The target was a bacterial nucleotidyltransferase: MYKRDWRLFLMEILESINKIEKYTENIKSFEDFLLDSKTVDAVIRNLEIIGEAAGKIPEEIRNKANNIQWRQIIGLRNRLIHGYFAIDIAIVWEILQKDMPELKKNLLENFYSDIENLK

The starting binder was a nanobody, numbered sequentially along its chain: QVQLVESGGGLAKPGGSLRLSCVATGTISSINIMGWYRQAPGKDRELVAEIKSSGKKKYADSVKGRFTISRDDAKNAVYLQMSDLKSEDTAVYYCNIVLLVPSGDRVQLRRYWGQGTRVTVSS

A model of the two together, with the target as the first chain:
């Protein structure tokens, strides 16, 4: 496959972040999030997509952005499935409030020139 | 929907100073990259400076040590402090921002430009 494929996986991560942001834009609290099982399921699916896409980015590209915790992102699916449902949903909520915005910022800052004119 | 308004350009003497300002308005949640480009008559537009939301800065070699970029995220504003101005700094200065813009289920990274503010350095 061509050396430009990794940019498509990066865009997939950003698109899944955008979807999660849209799904949760009117959810103001963890309690509201926990009670909205349809949105919780959609968020979890997109977090899994993010982890899978991150794993497909070549290591040499990931090393350009060493301020991104790639191991934690790639292992995200296993982190979400591993615990019991109440604790897992609280972890999901923390990711949305803190880790996901930081990931979005760091991806854009490290790779904006690589993706600026992409399609 | 996104608009950039530059100000602060004008006439300066060699060795003088100017401060350019740019404010982004519209539906903007956050701006990761802000910057200044310039275009002198008969030349291509070139990067002058850019600043990331992390505070990291990048300058063209020709302006290092003389120009300082800064940003105010509360105002969605970016500034260029120009000192020790030279005649070769004469140009139209364009601010720009980089945004991730949704388009349906997809996203695109887009750069938005201001209309430009003229800086003239002459004796």
């Amino acid at each position: 496959m061509y050396k430009r494929d990794w940019r498509l996986f990066l865009m997939e991560i950003l698109e899944s972040i955008n979807k999660i942001e849209k799904y949760t834009e009117n959810i103001k609290s963890f309690e509201d999030f926990l009670l909205d099982s349809k949105t919780v399921d959609a968020v979890i699916r997109n977090l899994e997509i993010i982890g899978e896409a991150a794993g497909k980015i070549p290591e040499e590209i990931r090393n350009k952005a060493n301020n991104i915790q790639w191991r934690q992102i790639i292992g995200l699916r296993n982190r979400l499935i591993h615990g019991y449902f109440a604790i897992d949903i609280a972890i999901v909520w923390e990711i949305l409030q803190k880790d996901m915005p930081e990931l979005k910022k760091n991806l854009l800052e490290n790779f904006y020139s690589d993706i600026e004119n992409l399609k | 929907q996104v608009q950039l308004v530059e100000s602060g350009g004008g006439l300066a003497k060699p060795g003088g100073s100017l401060r350019l300002s740019c404010v982004a308005t519209g539906t903007i949640s956050s701006i990761n990259i802000m910057g200044w480009y310039r275009q002198a008559p008969g030349k291509d537009r070139e990067l002058v400076a850019e600043i990331k939301s992390s505070g990291k800065k990048k300058y063209a070699d020709s302006v290092k040590g003389r120009f300082t970029i800064s940003r105010d995220d509360a105002k969605n504003a970016v500034y260029l402090q120009m000192s020790d101005l030279k005649s070769e700094d004469t140009a139209v200065y364009y601010c720009n921002i980089v945004l991730l813009v949704p388009s349906g289920d997809r996203v695109q990274l887009r750069r938005y430009w201001g209309q430009g503010t003229r800086v003239t350095v002459s004796s």

All structures and binding changes described here were predicted by computer, and none was measured in the lab.

## Mutant 1

The sequence containing Lys52Leu in CDR2 and Gln108Glu in CDR3 was predicted to bind more tightly than the starting nanobody, and became the baseline. Leu52 still rested against target Glu109 but gave up lysine's hydrogen bond to its backbone. Binder position 108 lost a faint contact with target Lys119, while binder Ile31 settled against target Lys104 and Lys105. These contacts did not reveal which mutation helped.

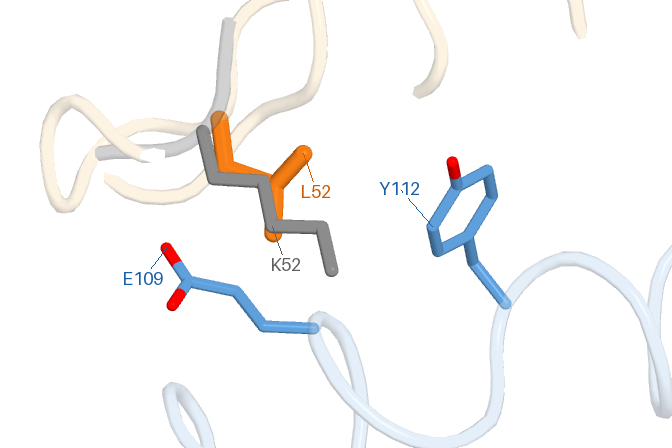
Lys52Leu beside target Glu109 and Tyr112, with the old side chain gray, the new one orange and target residues blue. Here and below, any dashes link polar atoms that lie close in one sampled model; the text counts only contacts that most of the models share.

## Mutant 2

Carrying Ser53Asp in CDR2 and Asp105Val in CDR3, the modelled complex appeared far less stable than the baseline. Position 53 traded its backbone hydrogen bond to target Glu109 for contact with target Lys105, and binder Ser54 lost its backbone bond too. Position 105 remained peripheral. Placing a carboxylate near the target's glutamate was the likelier problem, though it was not tested alone.

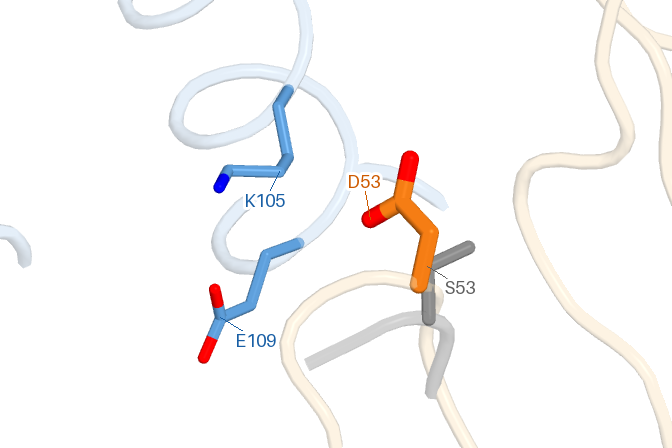
Ser53Asp with target Lys105 and Glu109.

## Mutant 3

Ile31Asp, in CDR1, strengthened predicted binding and was carried forward. Isoleucine had lain against target Lys104, Lys105 and Leu108, whereas aspartate touched only Lys105. A negative charge probably suited this lysine-rich patch, although no salt bridge appeared.

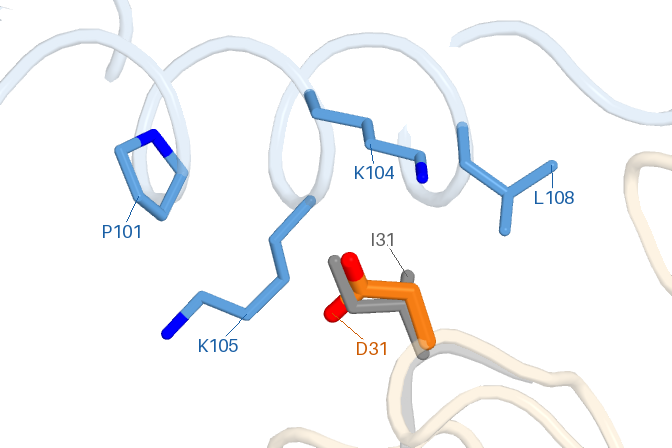
Ile31Asp with target Lys104, Lys105 and Leu108.

## Mutant 4

The variant with Leu52Ser in CDR2 and Leu109Tyr in CDR3 showed much poorer predicted binding. Binder Leu52 had contacted target Glu109, and binder Leu109 had nestled among target Tyr112, Ile115 and Glu116. The mutant could not be placed reliably on the target, so its new contacts were unknown.

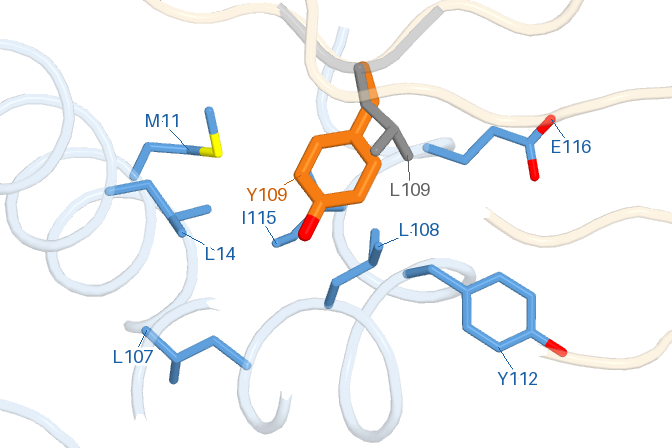
Leu109Tyr with target Tyr112, Ile115, Glu116 and their neighbors.

## Mutant 5

The sequence containing Arg111Ser, in CDR3, was predicted to bind far more loosely. Arginine had formed a salt bridge with target Glu116, which a short, neutral serine cannot do. No dependable binding arrangement emerged, but this single mutation suggested that the charge pair mattered.

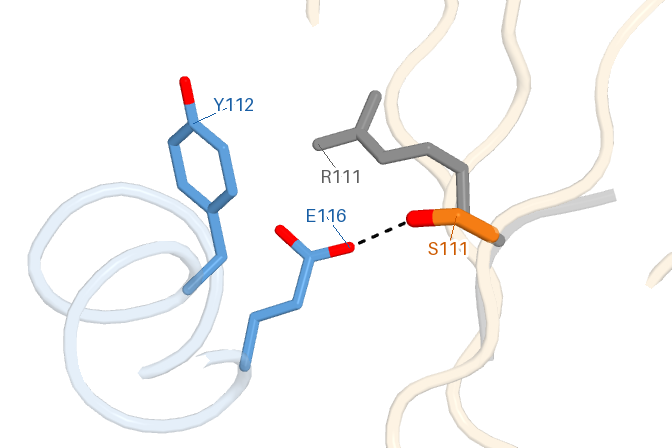
Arg111Ser with target Tyr112 and Glu116.

## Mutant 6

With Leu52Phe in CDR2 and Pro102Ser in CDR3, the modelled complex appeared about as stable as the baseline, which was retained. Phenylalanine kept contact with target Glu109 and also reached target Tyr112, while position 102 still only grazed target Asn18. Elsewhere, binder Asp31 gained a salt bridge to target Lys104 and binder Ser53 lost its backbone bond to target Glu109. Gains and losses may have cancelled.

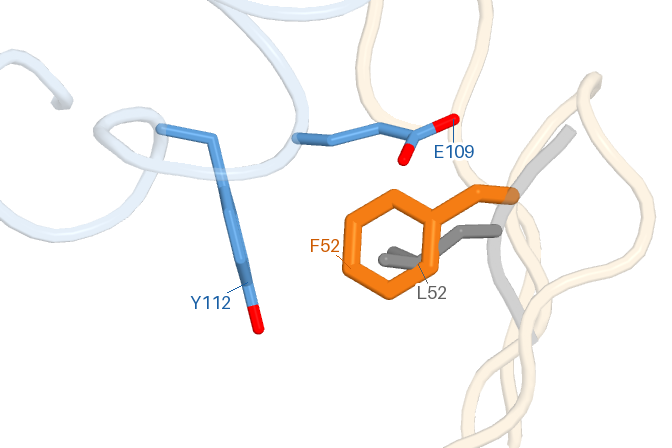
Leu52Phe with target Glu109 and Tyr112.

## Mutant 7

Asn32Ser in CDR1 and Arg111Tyr in CDR3 together greatly weakened predicted binding. The nanobody shifted, and position 32 lost its slight contact with target Leu108. In place of the salt bridge to target Glu116, Tyr111 merely brushed target Ile87 and Ile91. As with Arg111Ser, losing the arginine was a plausible cause.

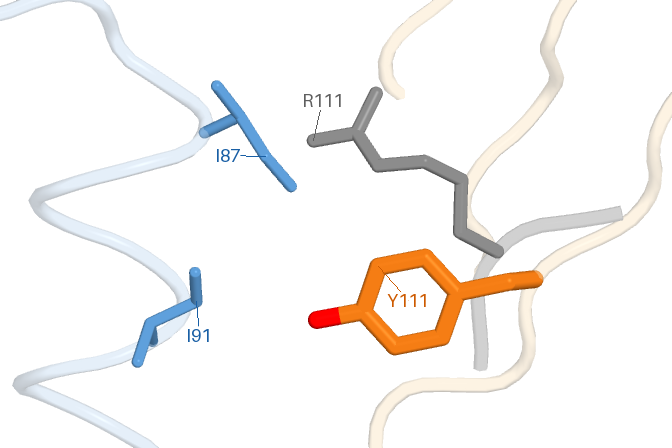
Arg111Tyr with target Ile87 and Ile91, the old binder superimposed on the new pose.

## Mutant 8

The variant with Asp31Ile in CDR1 and Ser103Asn in CDR3 showed poorer predicted binding. Aspartate had touched target Lys105, but the restored isoleucine found no lasting partner. Position 103 had none before or after. Given the earlier gain from Ile31Asp, removing the negative charge probably contributed.

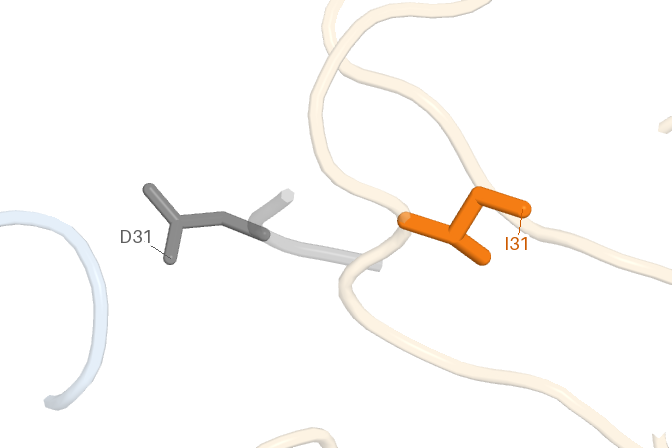
Asp31Ile, with the old binder superimposed on the new pose and no target residue near enough to draw.

## Mutant 9

The sequence containing Asp31Tyr in CDR1 and Leu109His in CDR3 was predicted to bind much more loosely. It removed both the acid beside target Lys105 and the leucine against target Tyr112, Ile115 and Glu116. Either loss could have hurt, and the modelled complex was too uncertain to show what the new rings did.

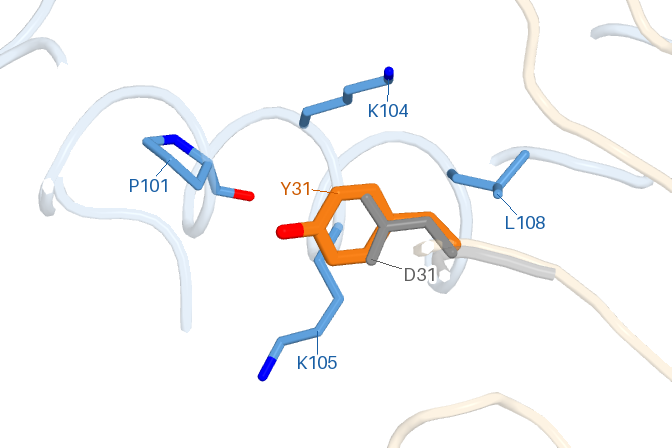
Asp31Tyr with target Lys104, Lys105 and Leu108, the mutant superimposed on the earlier pose.

## Mutant 10

Carrying Ile33Tyr in CDR1, the modelled complex appeared far less stable than the baseline. Tyrosine preserved the packing against target Leu108 and Tyr112 and added a hydrogen bond to the backbone of target Glu109. However, binder Ser53 lost its bond to that glutamate, and binder Leu100 came away from target Leu108. The larger ring may have displaced its neighbors, costing more than its new bond supplied.

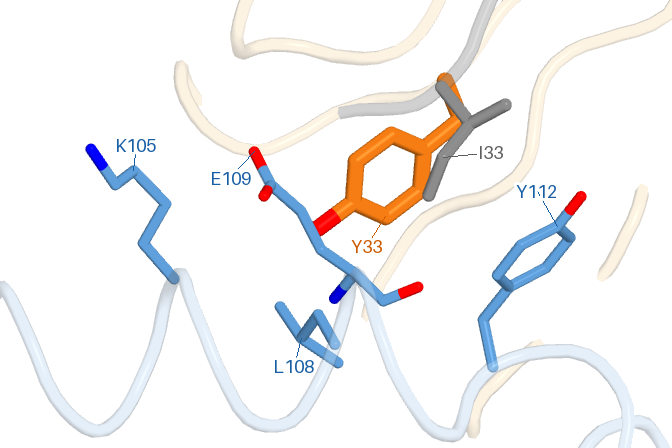
Ile33Tyr with target Leu108, Glu109 and Tyr112.

## Mutant 11

Asp31Trp in CDR1 with Asp105Asn in CDR3 sharply weakened predicted binding. Position 31 left target Lys105 to lie against target Leu108 and Tyr112 and hydrogen-bond to target Glu109. Binder Ile33, Glu50 and Ser53 each lost a contact with that same patch, suggesting that tryptophan crowded them out. Binder position 105 stayed at the fringe, near target Lys19.

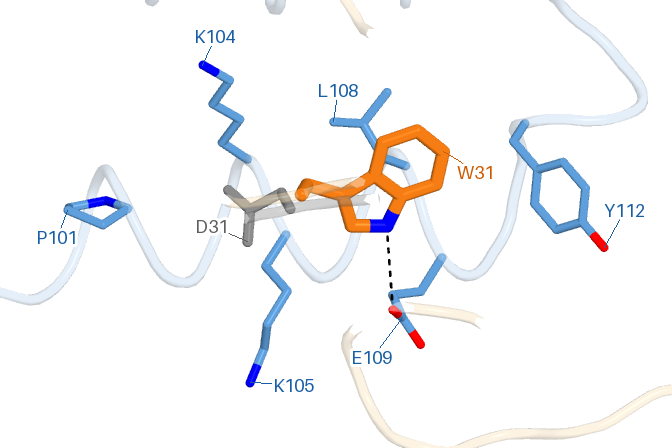
Asp31Trp with target Lys105, Leu108, Glu109 and Tyr112.

## Mutant 12

The variant with Leu52Lys in CDR2 and Pro102Ser in CDR3 showed better predicted binding and became the baseline. The restored lysine again hydrogen-bonded to the backbone of target Glu109. Ser102 only skimmed target Asn18 and Lys22, while binder Val107 gained a backbone bond to target Glu15.

Mutant 6 differed from this one only in having Phe52, so lysine was the better of those two residues, perhaps because it can both pack and donate a hydrogen bond. The contribution of Pro102Ser remained unresolved.

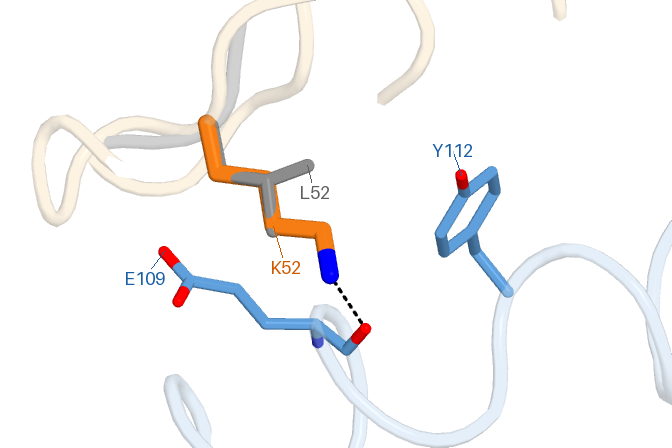
Leu52Lys with target Glu109 and Tyr112.

## Mutant 13

The sequence containing Ser54Thr, in CDR2, was predicted to bind far more loosely than the new baseline. Serine had held target Glu109 through both its backbone and its hydroxyl. Threonine kept the side-chain bond and pressed against target Lys105 and Glu109, but lost the backbone bond. Even one added methyl group seemed enough to disturb this geometry.

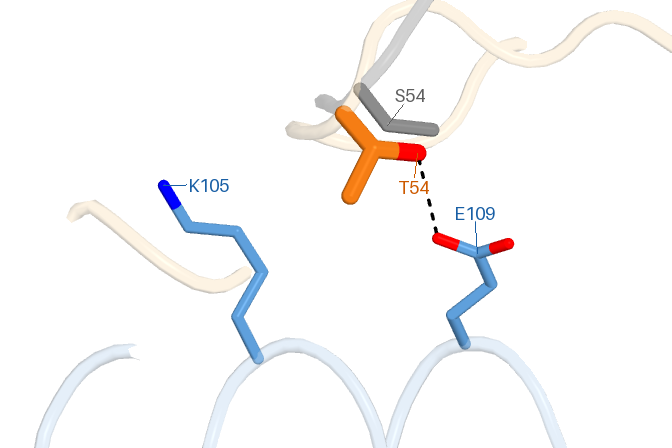
Ser54Thr with target Lys105 and Glu109.

## Mutant 14

With Leu109Tyr alone in CDR3, the modelled complex appeared much less stable than the baseline. Leucine had fitted against target Tyr112, Ile115 and Glu116, whereas the mutant had no trustworthy placement. Tyrosine was probably too bulky or too polar for this site, which could also account for mutant 4.

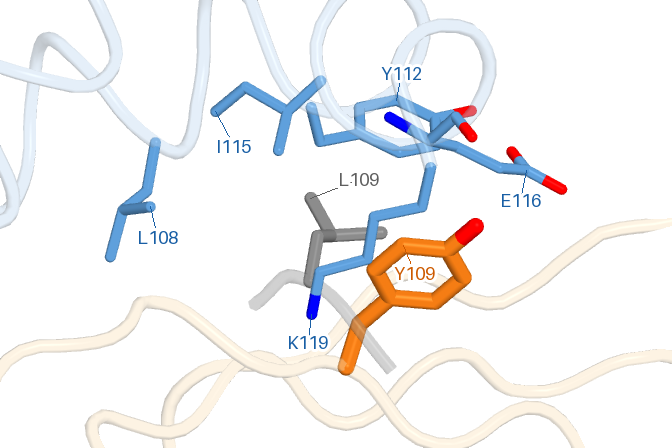
Leu109Tyr with target Tyr112, Ile115 and Glu116.

## Mutant 15

Ser54Arg in CDR2 and Gly104Asn in CDR3 greatly weakened predicted binding. Arginine formed a salt bridge with target Glu102 and a hydrogen bond to target Asn106, but it sat near the like charge of target Lys105 and lost serine's bonds to target Glu109. Asn104 lacked glycine's backbone bond to target Lys22. Both mutations removed hydrogen bonds, so neither could be singled out.

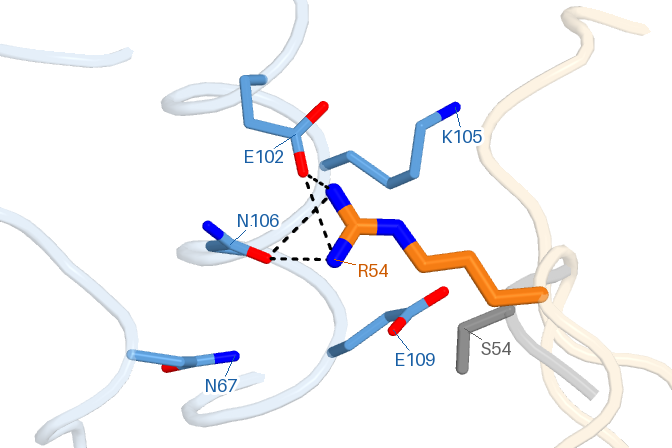
Ser54Arg with target Glu102, Lys105, Asn106 and Glu109.

## Mutant 16

The Leu100Met variant, altered in CDR3, showed poorer predicted binding. Methionine touched the same target residues as leucine: Leu14, Lys104 and Leu108. Nearby packing rearranged, however, with binder Ile33 losing target Leu108 and binder Leu109 losing target Glu116. Branched leucine may have fitted better than the more flexible methionine.

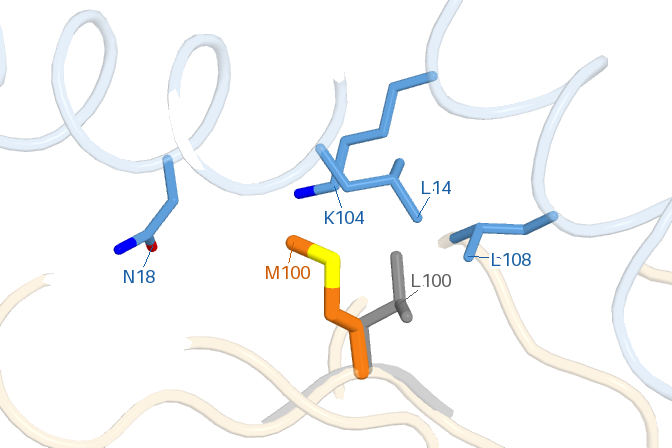
Leu100Met with target Leu14, Lys104 and Leu108.

## Mutant 17

The sequence containing Asp31Trp alone, in CDR1, was predicted to bind far more loosely. Tryptophan again abandoned target Lys105 for target Leu108, Glu109 and Tyr112, and binder Ile33, Glu50 and Ser53 again lost contacts. This supported the crowding explanation for mutant 11, since the large drop recurred without Asp105Asn.

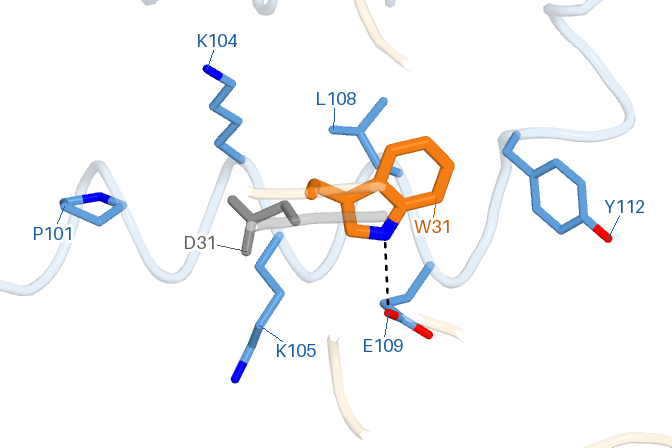
Asp31Trp with target Lys105, Leu108, Glu109 and Tyr112.

## Mutant 18

Carrying Leu100Gly and Arg106Asn, both in CDR3, the modelled complex appeared far less stable than the baseline. Leu100 had packed against target Leu14, Lys104 and Leu108, while Arg106 had only brushed target Glu15 and Asn18. No reliable structure emerged. Glycine was the stronger suspect, because it removes a hydrophobic side chain and can loosen a loop.

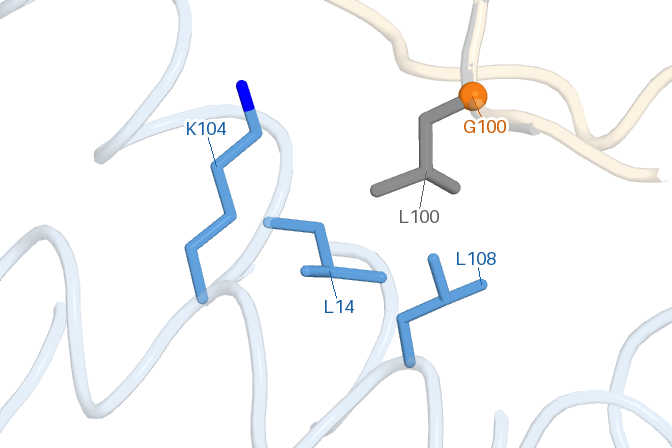
Leu100Gly with target Leu14, Lys104 and Leu108, the mutant superimposed on the earlier pose.

## The final design

Mutant 12 was the best overall, with far better predicted binding than the starting nanobody. Position 52 had returned to lysine, leaving Ile31Asp, Pro102Ser and Gln108Glu as the net mutations. Of these, only Ile31Asp had been tested alone.

Its sequence was: QVQLVESGGGLAKPGGSLRLSCVATGTISSDNIMGWYRQAPGKDRELVAEIKSSGKKKYADSVKGRFTISRDDAKNAVYLQMSDLKSEDTAVYYCNIVLLVSSGDRVELRRYWGQGTRVTVSS

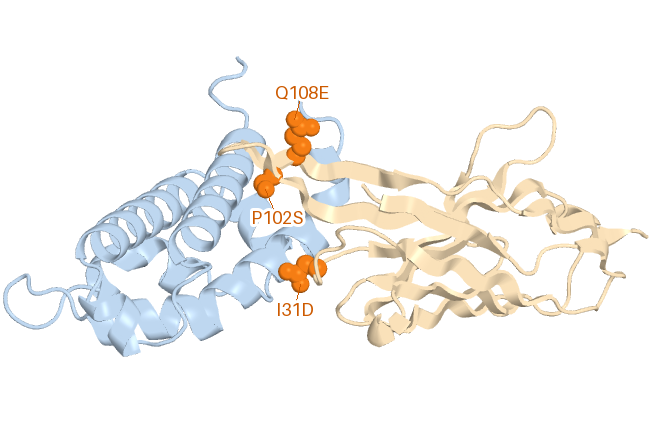
The final complex, with the target pale blue, the binder pale orange and side chains that differ from the start as orange spheres.

The predictions favored a binder that met the target's helices with branched aliphatic side chains: Ile33 against target Leu108 and Tyr112, Leu100 against target Leu14 and Leu108, and Leu109 against target Tyr112 and Ile115. They also favored hydrogen bonds to target Glu109 from binder Lys52, Ser53 and Ser54, with small, neutral residues at the latter two positions. Complementary charges flanked this core, with binder Asp31 near target Lys105 and binder Arg111 paired with target Glu116. Binder Glu50, Gly104 and Val107 added hydrogen bonds to target Tyr112, Lys22 and Glu15, respectively, though their individual worth was untested.

The predictions argued against aromatic rings at binder positions 31, 33 and 109, against enlarging Ser54, and against replacing Leu100 or Arg111. New contacts generally failed to repay the loss of the packing and backbone hydrogen bonds already in place.